Designing an antibody Fv against ribosomal protein uL23

The target was large ribosomal subunit protein uL23 from Phycisphaeraceae: MLDATQIIKRPIITEKTTWEAGSRNRYAFEIHKDATKPQVAASIAKLYGVRVESVATMNRKGEAKRNRYGTTTTPTVKRAIVQLHAEDSIDLY

The starting Fv, with heavy chain (HC) and light chain (LC) each numbered sequentially: VH: QVQLQQPGAELVKPGTSMKLSCKASGYTYKSYSFHWVKQRPGQGLEWIGMIKHSNGFTKYNENFKSKATLTVDKSSSTAYMQFSSLTSEDSAVYYCVRGGPPLFPPGEPLEYWGQGTTLTVSS VL: DIVLTQSPASLAVSLGQRATISCRASESVSLFDVQLLHWYQQKPGQPPKLLIFRASNLASGIPVRFSGSGSRTDFTLTINPVEADDVATYYCHQSDPDSDTFGSGTKLEIK

Modelled complex:
Amino acid sequence: MLDATQIIKRPIITEKTTWEAGSRNRYAFEIHKDATKPQVAASIAKLYGVRVESVATMNRKGEAKRNRYGTTTTPTVKRAIVQLHAEDSIDLY
Amino acid sequence: QVQLQQPGAELVKPGTSMKLSCKASGYTYKSYSFHWVKQRPGQGLEWIGMIKHSNGFTKYNENFKSKATLTVDKSSSTAYMQFSSLTSEDSAVYYCVRGGPPLFPPGEPLEYWGQGTTLTVSS
Amino acid sequence: DIVLTQSPASLAVSLGQRATISCRASESVSLFDVQLLHWYQQKPGQPPKLLIFRASNLASGIPVRFSGSGSRTDFTLTINPVEADDVATYYCHQSDPDSDTFGSGTKLEIK
């Protein structure tokens, strides 16, 4: 059984995700490839003590990288967008 | 400037129930946690538990689960620790502490400390 | 629960010298590559004060003669040079999301 710290890998922090956190109370995380929406919701609730309203998950294709032997692709990453209850928040800096 | 106001001293008899208070001021954001820490005279620090101001989420040290109940009054920014049936072993200084902002990863340092309440349980 | 073992229990150091305090955790306190290990100073009659957070970050208003290092299970607080104002008890603390614990404390005196 995956632990909450294995399900949630790291926050995704960009100008857009920072705006969504402040404006919509939505938070982006990189998650384990096998994580389900209920697992993500439970993990965030456990780690931060917050109420999760909804979760959306998606896969992001790897990035092509050039090296001296040709082109490689970074691994596909799974991402979650987590919507919190209006009275709850996470400060991700 | 975060400040935590606790009563300085409380003197109570064994077997009574009691609620210690901690009023926070200087907070401007929605989510923060109150922690409680016990220190007996001449001894080290013991973490009792925490409660989240916004939603009442709690964590407890297993050794204190049957002794203490944490609550919060959201509108007044006041945390409470309720004791069940006091004994002389409960005589200690009790610190109310506010953790730092809930950064990633979770697990905040204990940044802002009240002056502590000296609880004396004596007949 | 994660047990924090501090050593030594007490030490006496001459003014201007280095003091080194150790904290060993029974399990790793690393979460997402962040060390959830913190150091506090407590002077007699006062509440504890945060010195170092997340192993090596200096808290606001704390002099640079305090420093922290370590990872996973082995951590060190260093005071260099020791000044008279540093007479206090020093505690390590781990903030694992399940439960917080404190070390037993290290009393620093000037000899």

All structures and outcomes here are computed predictions, and none has been checked by experiment.

1. The first mutant carried HC L103Q, in CDR-H3, where leucine lay against target D91 and Y93. The change was predicted to be neutral. Glutamine only grazed target Y48 and D91, suggesting that the leucine's contacts added little. The starting design remained the running best.

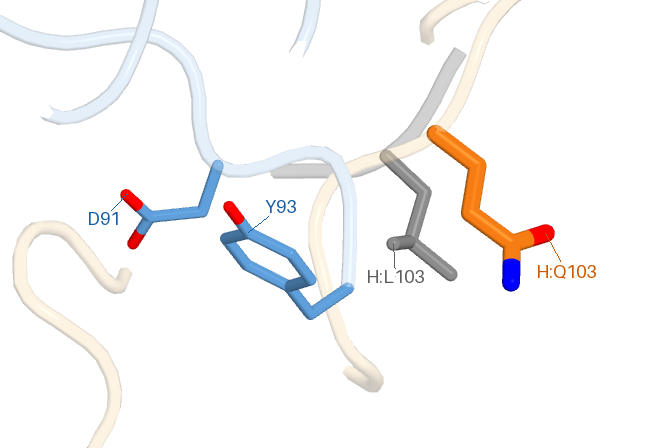
HC L103Q is shown near target D91 and Y93, with the old side chain gray, the new one orange and target residues blue. In every panel, a dashed line is a polar contact in that particular model; the description keeps to bonds found in a majority of the models.

2. HC L103S put a small polar residue in place of the same leucine. By the score, this mutant was level with the running best, and it was not kept. Serine retained the contact with target D91 but not Y93, while HC N55 gained one with target R51. A large hydrophobic side chain seemed dispensable here.

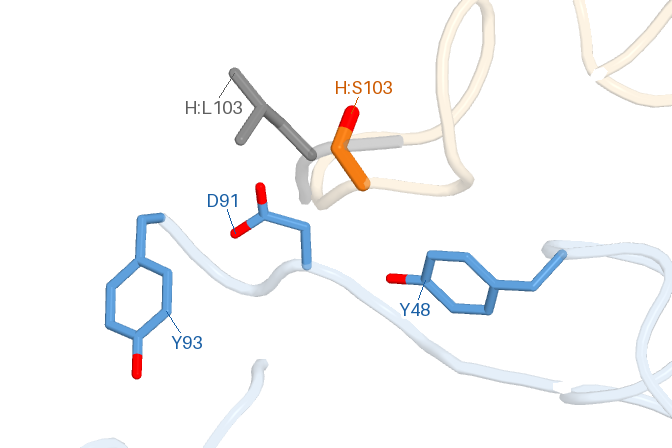
HC L103S is shown with target Y48, D91 and Y93.

3. HC K30Y+S31Y replaced two CDR-H1 residues that only brushed target S89. The pair was predicted to impair binding and was dropped. The complex could not be modelled reliably, so no contacts explain the result, and neither tyrosine can be singled out.

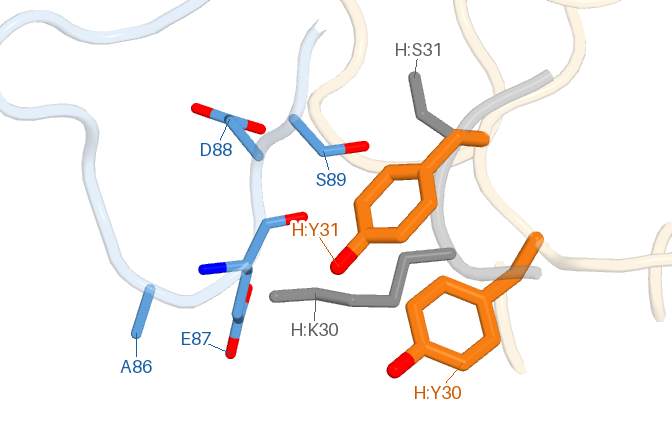
HC K30Y+S31Y is shown with target A86, E87, D88 and S89.

4. HC K52R changed a CDR-H2 lysine that hydrogen-bonded to the backbone of target Y48. The predicted effect was negligible, and lysine stayed. Arginine bonded to the backbone of both target Y48 and G49, with some contacts gained and others lost elsewhere. Extra hydrogen bonding from a positive side chain apparently offered no net advantage.

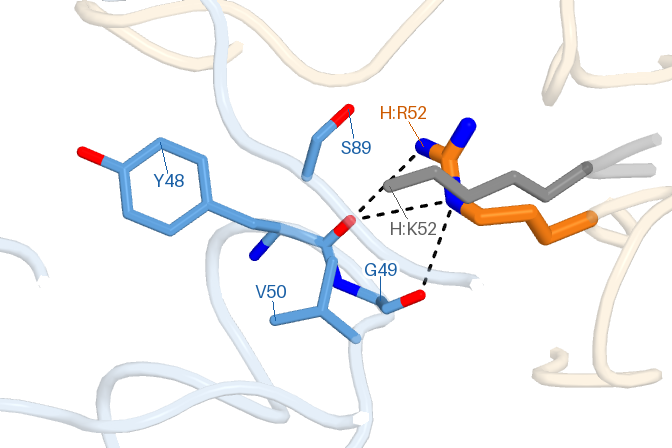
HC K52R is shown with target Y48, G49, V50 and S89.

5. HC K52F+F104W replaced that lysine along with a CDR-H3 phenylalanine resting on target R10 and P11. This mutant was predicted to improve binding greatly and became the running best. HC F52 lay against target Y48 and G49. HC W104 kept the old contacts, reached target F29 and L92, and made a backbone-to-backbone hydrogen bond with target D91. CDR-H2 also resettled, with HC S54 bonding to target R51 and HC N55 to the target A45 backbone. Better nonpolar packing was a plausible cause, but this mutant alone could not apportion the credit.

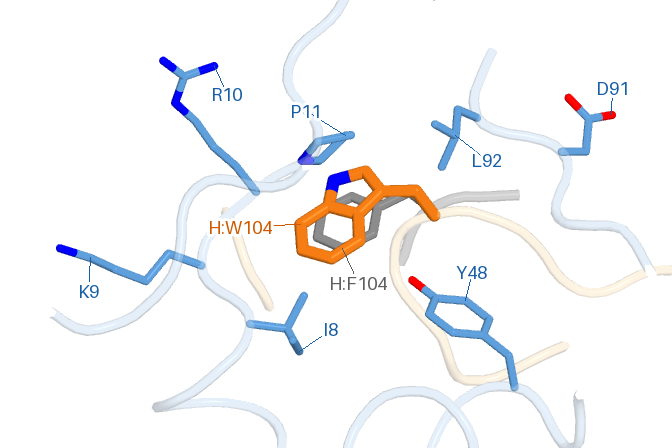
HC F104W is shown with target residues including R10, P11, D91 and L92.

6. HC F52R+P102E altered the ring beside target Y48 and G49, and a CDR-H3 proline that touched target Y48 and I90 and shared a backbone hydrogen bond with target D91. The pair was predicted to be strongly deleterious and was discarded. No trustworthy binding geometry emerged. Charges may suit these largely nonpolar contacts poorly, though either change could have been responsible.

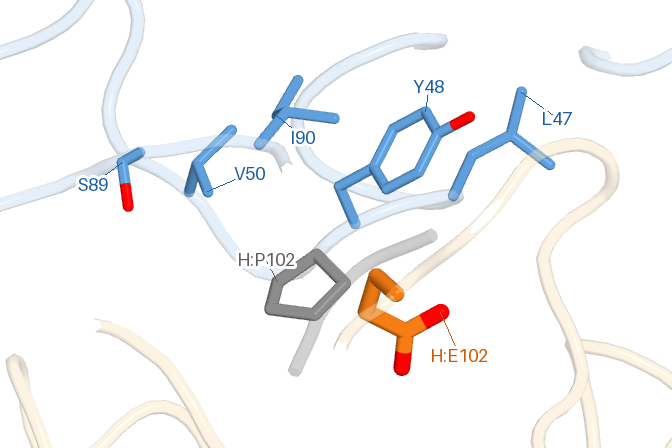
HC P102E is shown with target L47, Y48, V50, S89 and I90.

7. LC F32W enlarged a CDR-L1 ring that touched target T5 and K9. It was expected neither to help nor to hurt, and was not adopted. Tryptophan added contact with target I8 and a hydrogen bond to the target K9 backbone. The site evidently had room for a larger ring without rewarding it.

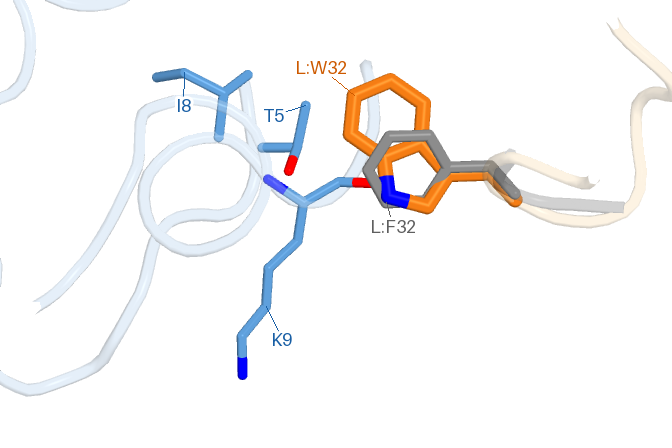
LC F32W is shown with target T5, I8 and K9.

8. HC L103S was tried again, now alongside HC F52 and W104, where the leucine touched only target D91. The change was predicted to be beneficial, and this mutant became the running best. Serine touched the same residue, so the contacts do not explain the gain. Perhaps a small polar group suited the aspartate's surroundings once leucine no longer reached target Y93. A change that had been neutral in one background thus counted in another.

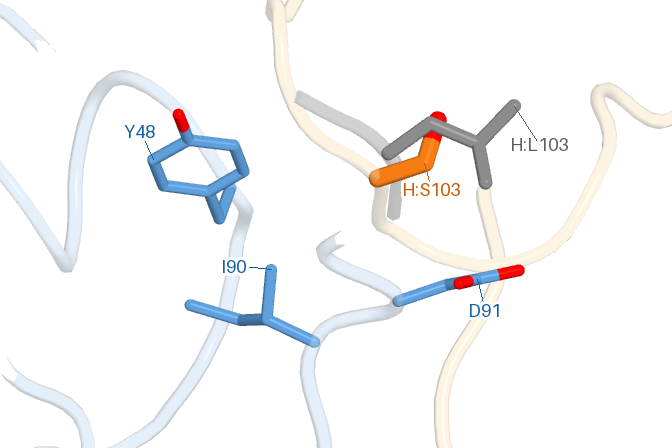
HC L103S is shown with target Y48, I90 and D91.

9. LC F32Y added a hydroxyl to the ring, which in the running best touched target K9. The predicted effect was neutral, so phenylalanine stayed. Tyrosine contacted target T5, I8 and K9 and hydrogen-bonded to the backbone of the first two. As with tryptophan, a richer set of contacts did not translate into a better design.

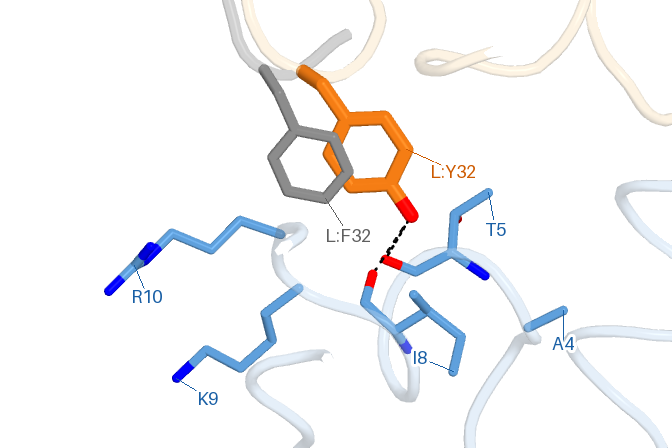
LC F32Y is shown with target residues including T5, I8 and K9.

10. HC F52K restored the original lysine in place of the ring lying against target Y48 and G49. The mutant was far inferior by the score and was rejected. Lysine regained its bond to the target Y48 backbone, but the bonds from HC S54 to target R51 and from HC N55 to target A45 disappeared, and HC N55 found other partners. This single change isolated the value of HC F52, which probably both covered the target surface and seated its own loop.

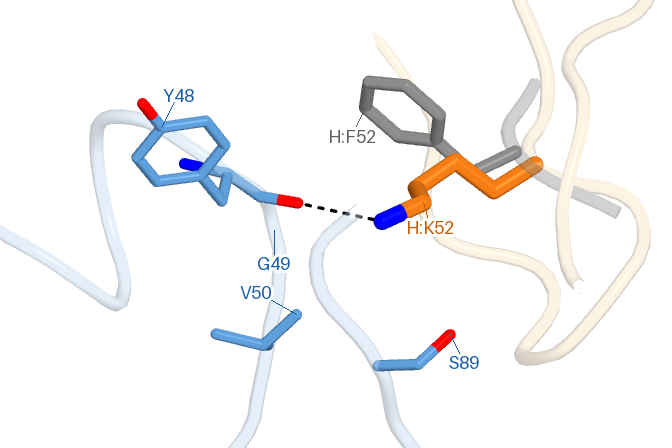
HC F52K is shown with target Y48, G49, V50 and S89, with the old binder laid onto the new pose.

11. HC W104F restored the other original residue. Tryptophan had touched target R10 and P11 and hydrogen-bonded to the backbone of target K9 and D91. The reversal was predicted to improve binding, giving a new running best. Phenylalanine kept these contacts except the bond to target K9. The smaller ring may simply have fitted more easily, and the gain in mutant 5 most likely came from HC K52F.

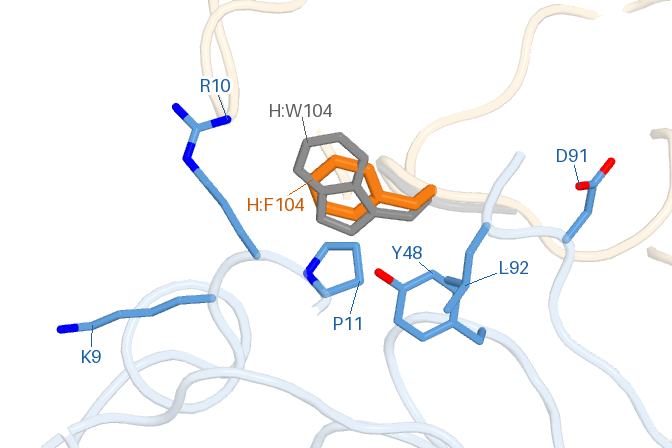
HC W104F is shown with target residues including K9, R10, P11 and D91.

12. HC G99A + LC P97V changed a CDR-H3 glycine with no consistent target contact and a CDR-L3 proline touching target T5 and L47. Together they were predicted to be neutral and were not kept. Alanine made no lasting contact either, and valine took over the proline's partners. New CDR-H1 contacts with target A86, D88 and S89 may have offset the loss of the HC S54 bond to target R51 and of CDR-H3 contacts with target I90 and D91.

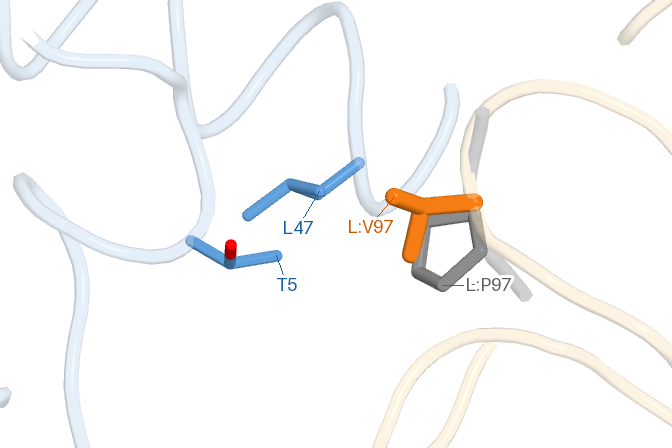
LC P97V is shown with target T5 and L47.

13. HC F57D replaced a CDR-H2 ring that leaned on target K46. The score barely moved, and the running best stood. Aspartate only skimmed target A45 and K46, forming no salt bridge, and HC P102 lost touch with target I90. Unlike the ring at HC 52, this one appeared to contribute little.

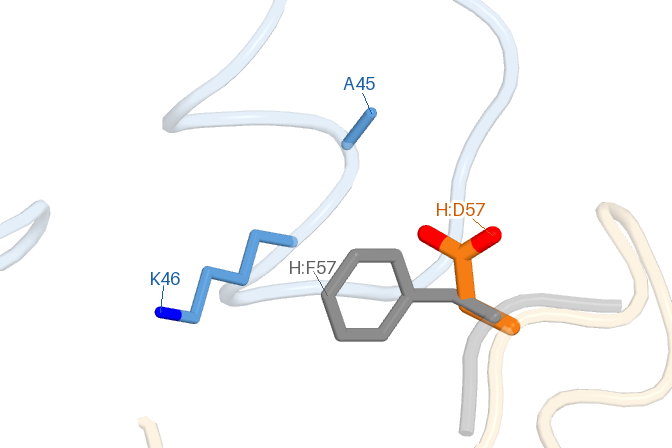
HC F57D is shown with target A45 and K46.

14. HC N55Y changed a CDR-H2 asparagine that hydrogen-bonded to the backbone of target A45 and V50 and lay against target G49 and V50. It was expected to hurt and was set aside. Tyrosine kept the G49 and V50 interactions and reached target R51, but the bond to target A45 was lost, as was that from HC S54 to target R51. New salt bridges elsewhere did not compensate. The compact amide probably matched the target backbone better.

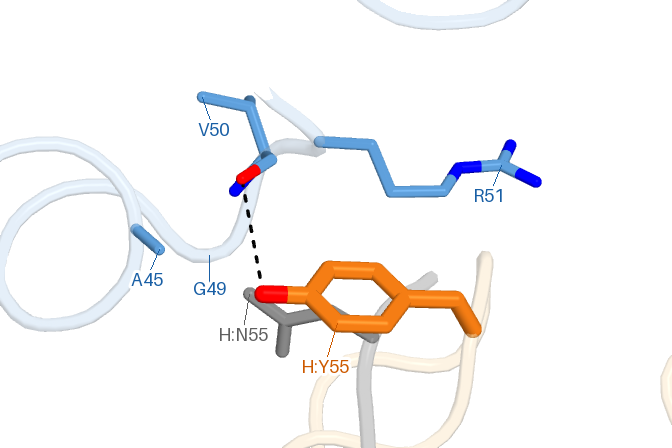
HC N55Y is shown with target A45, G49, V50 and R51.

15. HC S103D + LC D33N changed the serine beside target D91 and a CDR-L1 aspartate that formed a salt bridge with target R10. The predicted effect was negative, and neither change was kept. HC D103 still touched target D91, LC N33 had no stable partner, and other CDR-H3 contacts with target I90 and D91 were lost. Repulsion between the aspartates, the missing salt bridge, or both could account for this.

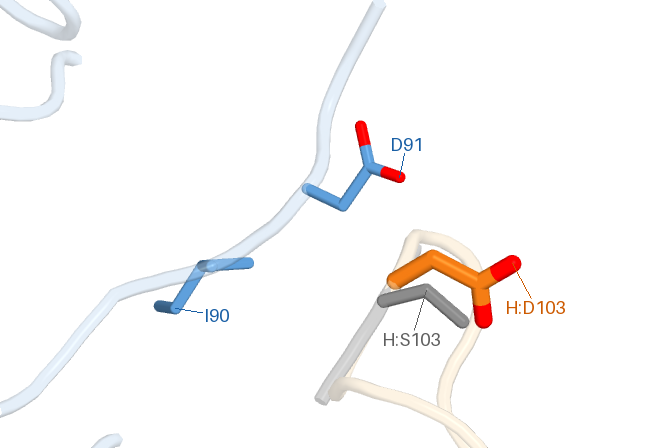
HC S103D is shown with target I90 and D91.

16. HC K59L + LC D33Y replaced a CDR-H2 lysine in marginal contact with target K46, and the same aspartate paired with target R10. This mutant was inferior by the score and was dropped. Neither new residue engaged the target consistently, LC F32 lost contact with target R10, and CDR-H3 again loosened at target I90 and D91. Sharing the loss of the salt bridge with mutant 15 suggested that LC D33 mattered, although it was never changed alone.

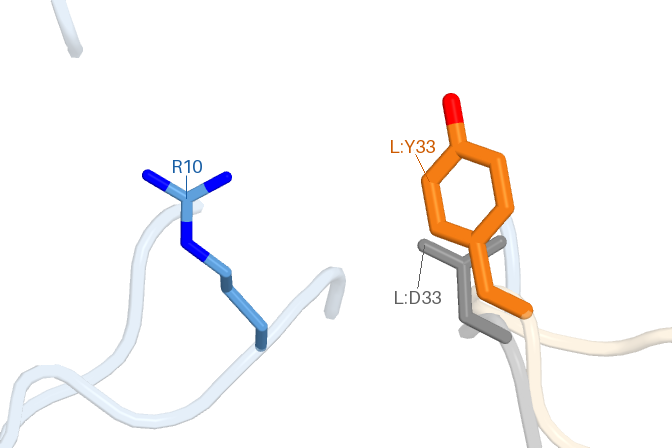
LC D33Y is shown with target R10.

17. HC N55T put a shorter, branched polar residue in place of the asparagine bonded to the backbone of target A45 and V50. It was predicted to impair binding, and asparagine was retained. Threonine still touched target G49 and V50 but made neither hydrogen bond, and HC S54 again lost target R51. With both a larger and a smaller residue faring worse, asparagine's reach and bonding geometry seemed to be what counted.

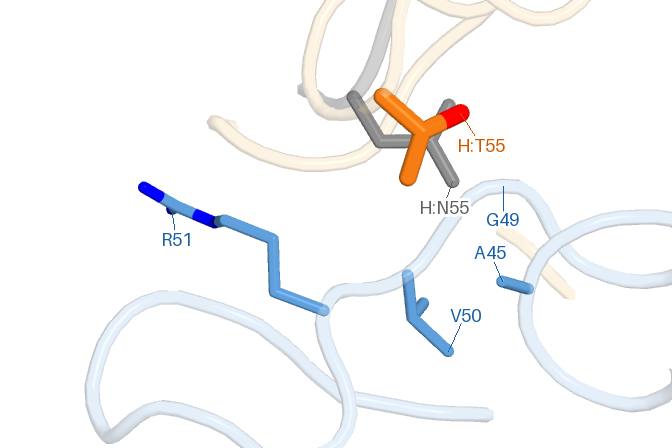
HC N55T is shown with target A45, G49, V50 and R51.

18. HC P102D replaced the proline that nestled against target Y48, V50 and I90 and shared a backbone hydrogen bond with target D91. The change was predicted to be highly deleterious and was rejected. The backbone bond survived, but the proline's packing vanished, along with contacts in CDR-H2 and CDR-L1. A carboxylate probably suited this hydrophobic patch badly, consistent with mutant 6, and the loop may also have missed proline's rigidity.

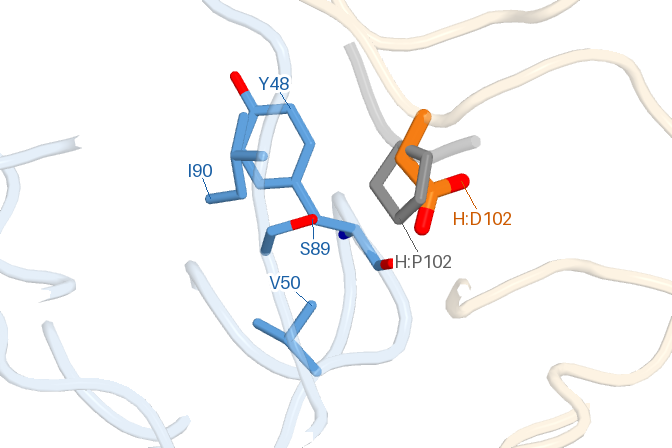
HC P102D is shown with target Y48, V50, S89 and I90.

The best design overall was mutant 11, which differed from the start only by HC K52F+L103S. It was far superior to the start by the score, and its interface was modelled with confidence.

Its sequence was: VH: QVQLQQPGAELVKPGTSMKLSCKASGYTYKSYSFHWVKQRPGQGLEWIGMIFHSNGFTKYNENFKSKATLTVDKSSSTAYMQFSSLTSEDSAVYYCVRGGPPSFPPGEPLEYWGQGTTLTVSS VL: DIVLTQSPASLAVSLGQRATISCRASESVSLFDVQLLHWYQQKPGQPPKLLIFRASNLASGIPVRFSGSGSRTDFTLTINPVEADDVATYYCHQSDPDSDTFGSGTKLEIK

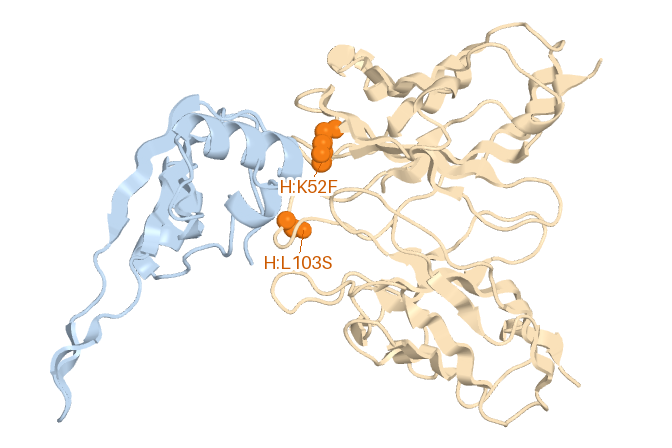
The final complex is shown with the target pale blue, the binder pale orange and the side chains that differ from the start as orange spheres.

For this target, the predictions favor nonpolar rings around target Y48: phenylalanine at HC 52 against Y48 and G49, and proline at HC 102 against Y48, V50 and I90. Beside them, they favor asparagine at HC 55, bonding to the backbone of target A45 and V50. In CDR-H3 they prefer a small uncharged serine at HC 103 next to target D91, and phenylalanine over tryptophan at HC 104 against target R10 and P11. An aspartate at LC 33, paired with target R10, is probably worth keeping. LC 32 accepted each aromatic ring tried, and HC 57 did not need one.

The predictions argue most strongly against charged residues at HC 52 and HC 102, and also against tyrosine or threonine at HC 55. On the weaker evidence of paired changes, they discourage an acid at HC 103 and tyrosines at both HC 30 and HC 31. Throughout, they favor a side chain that fits its site over one that merely adds contacts.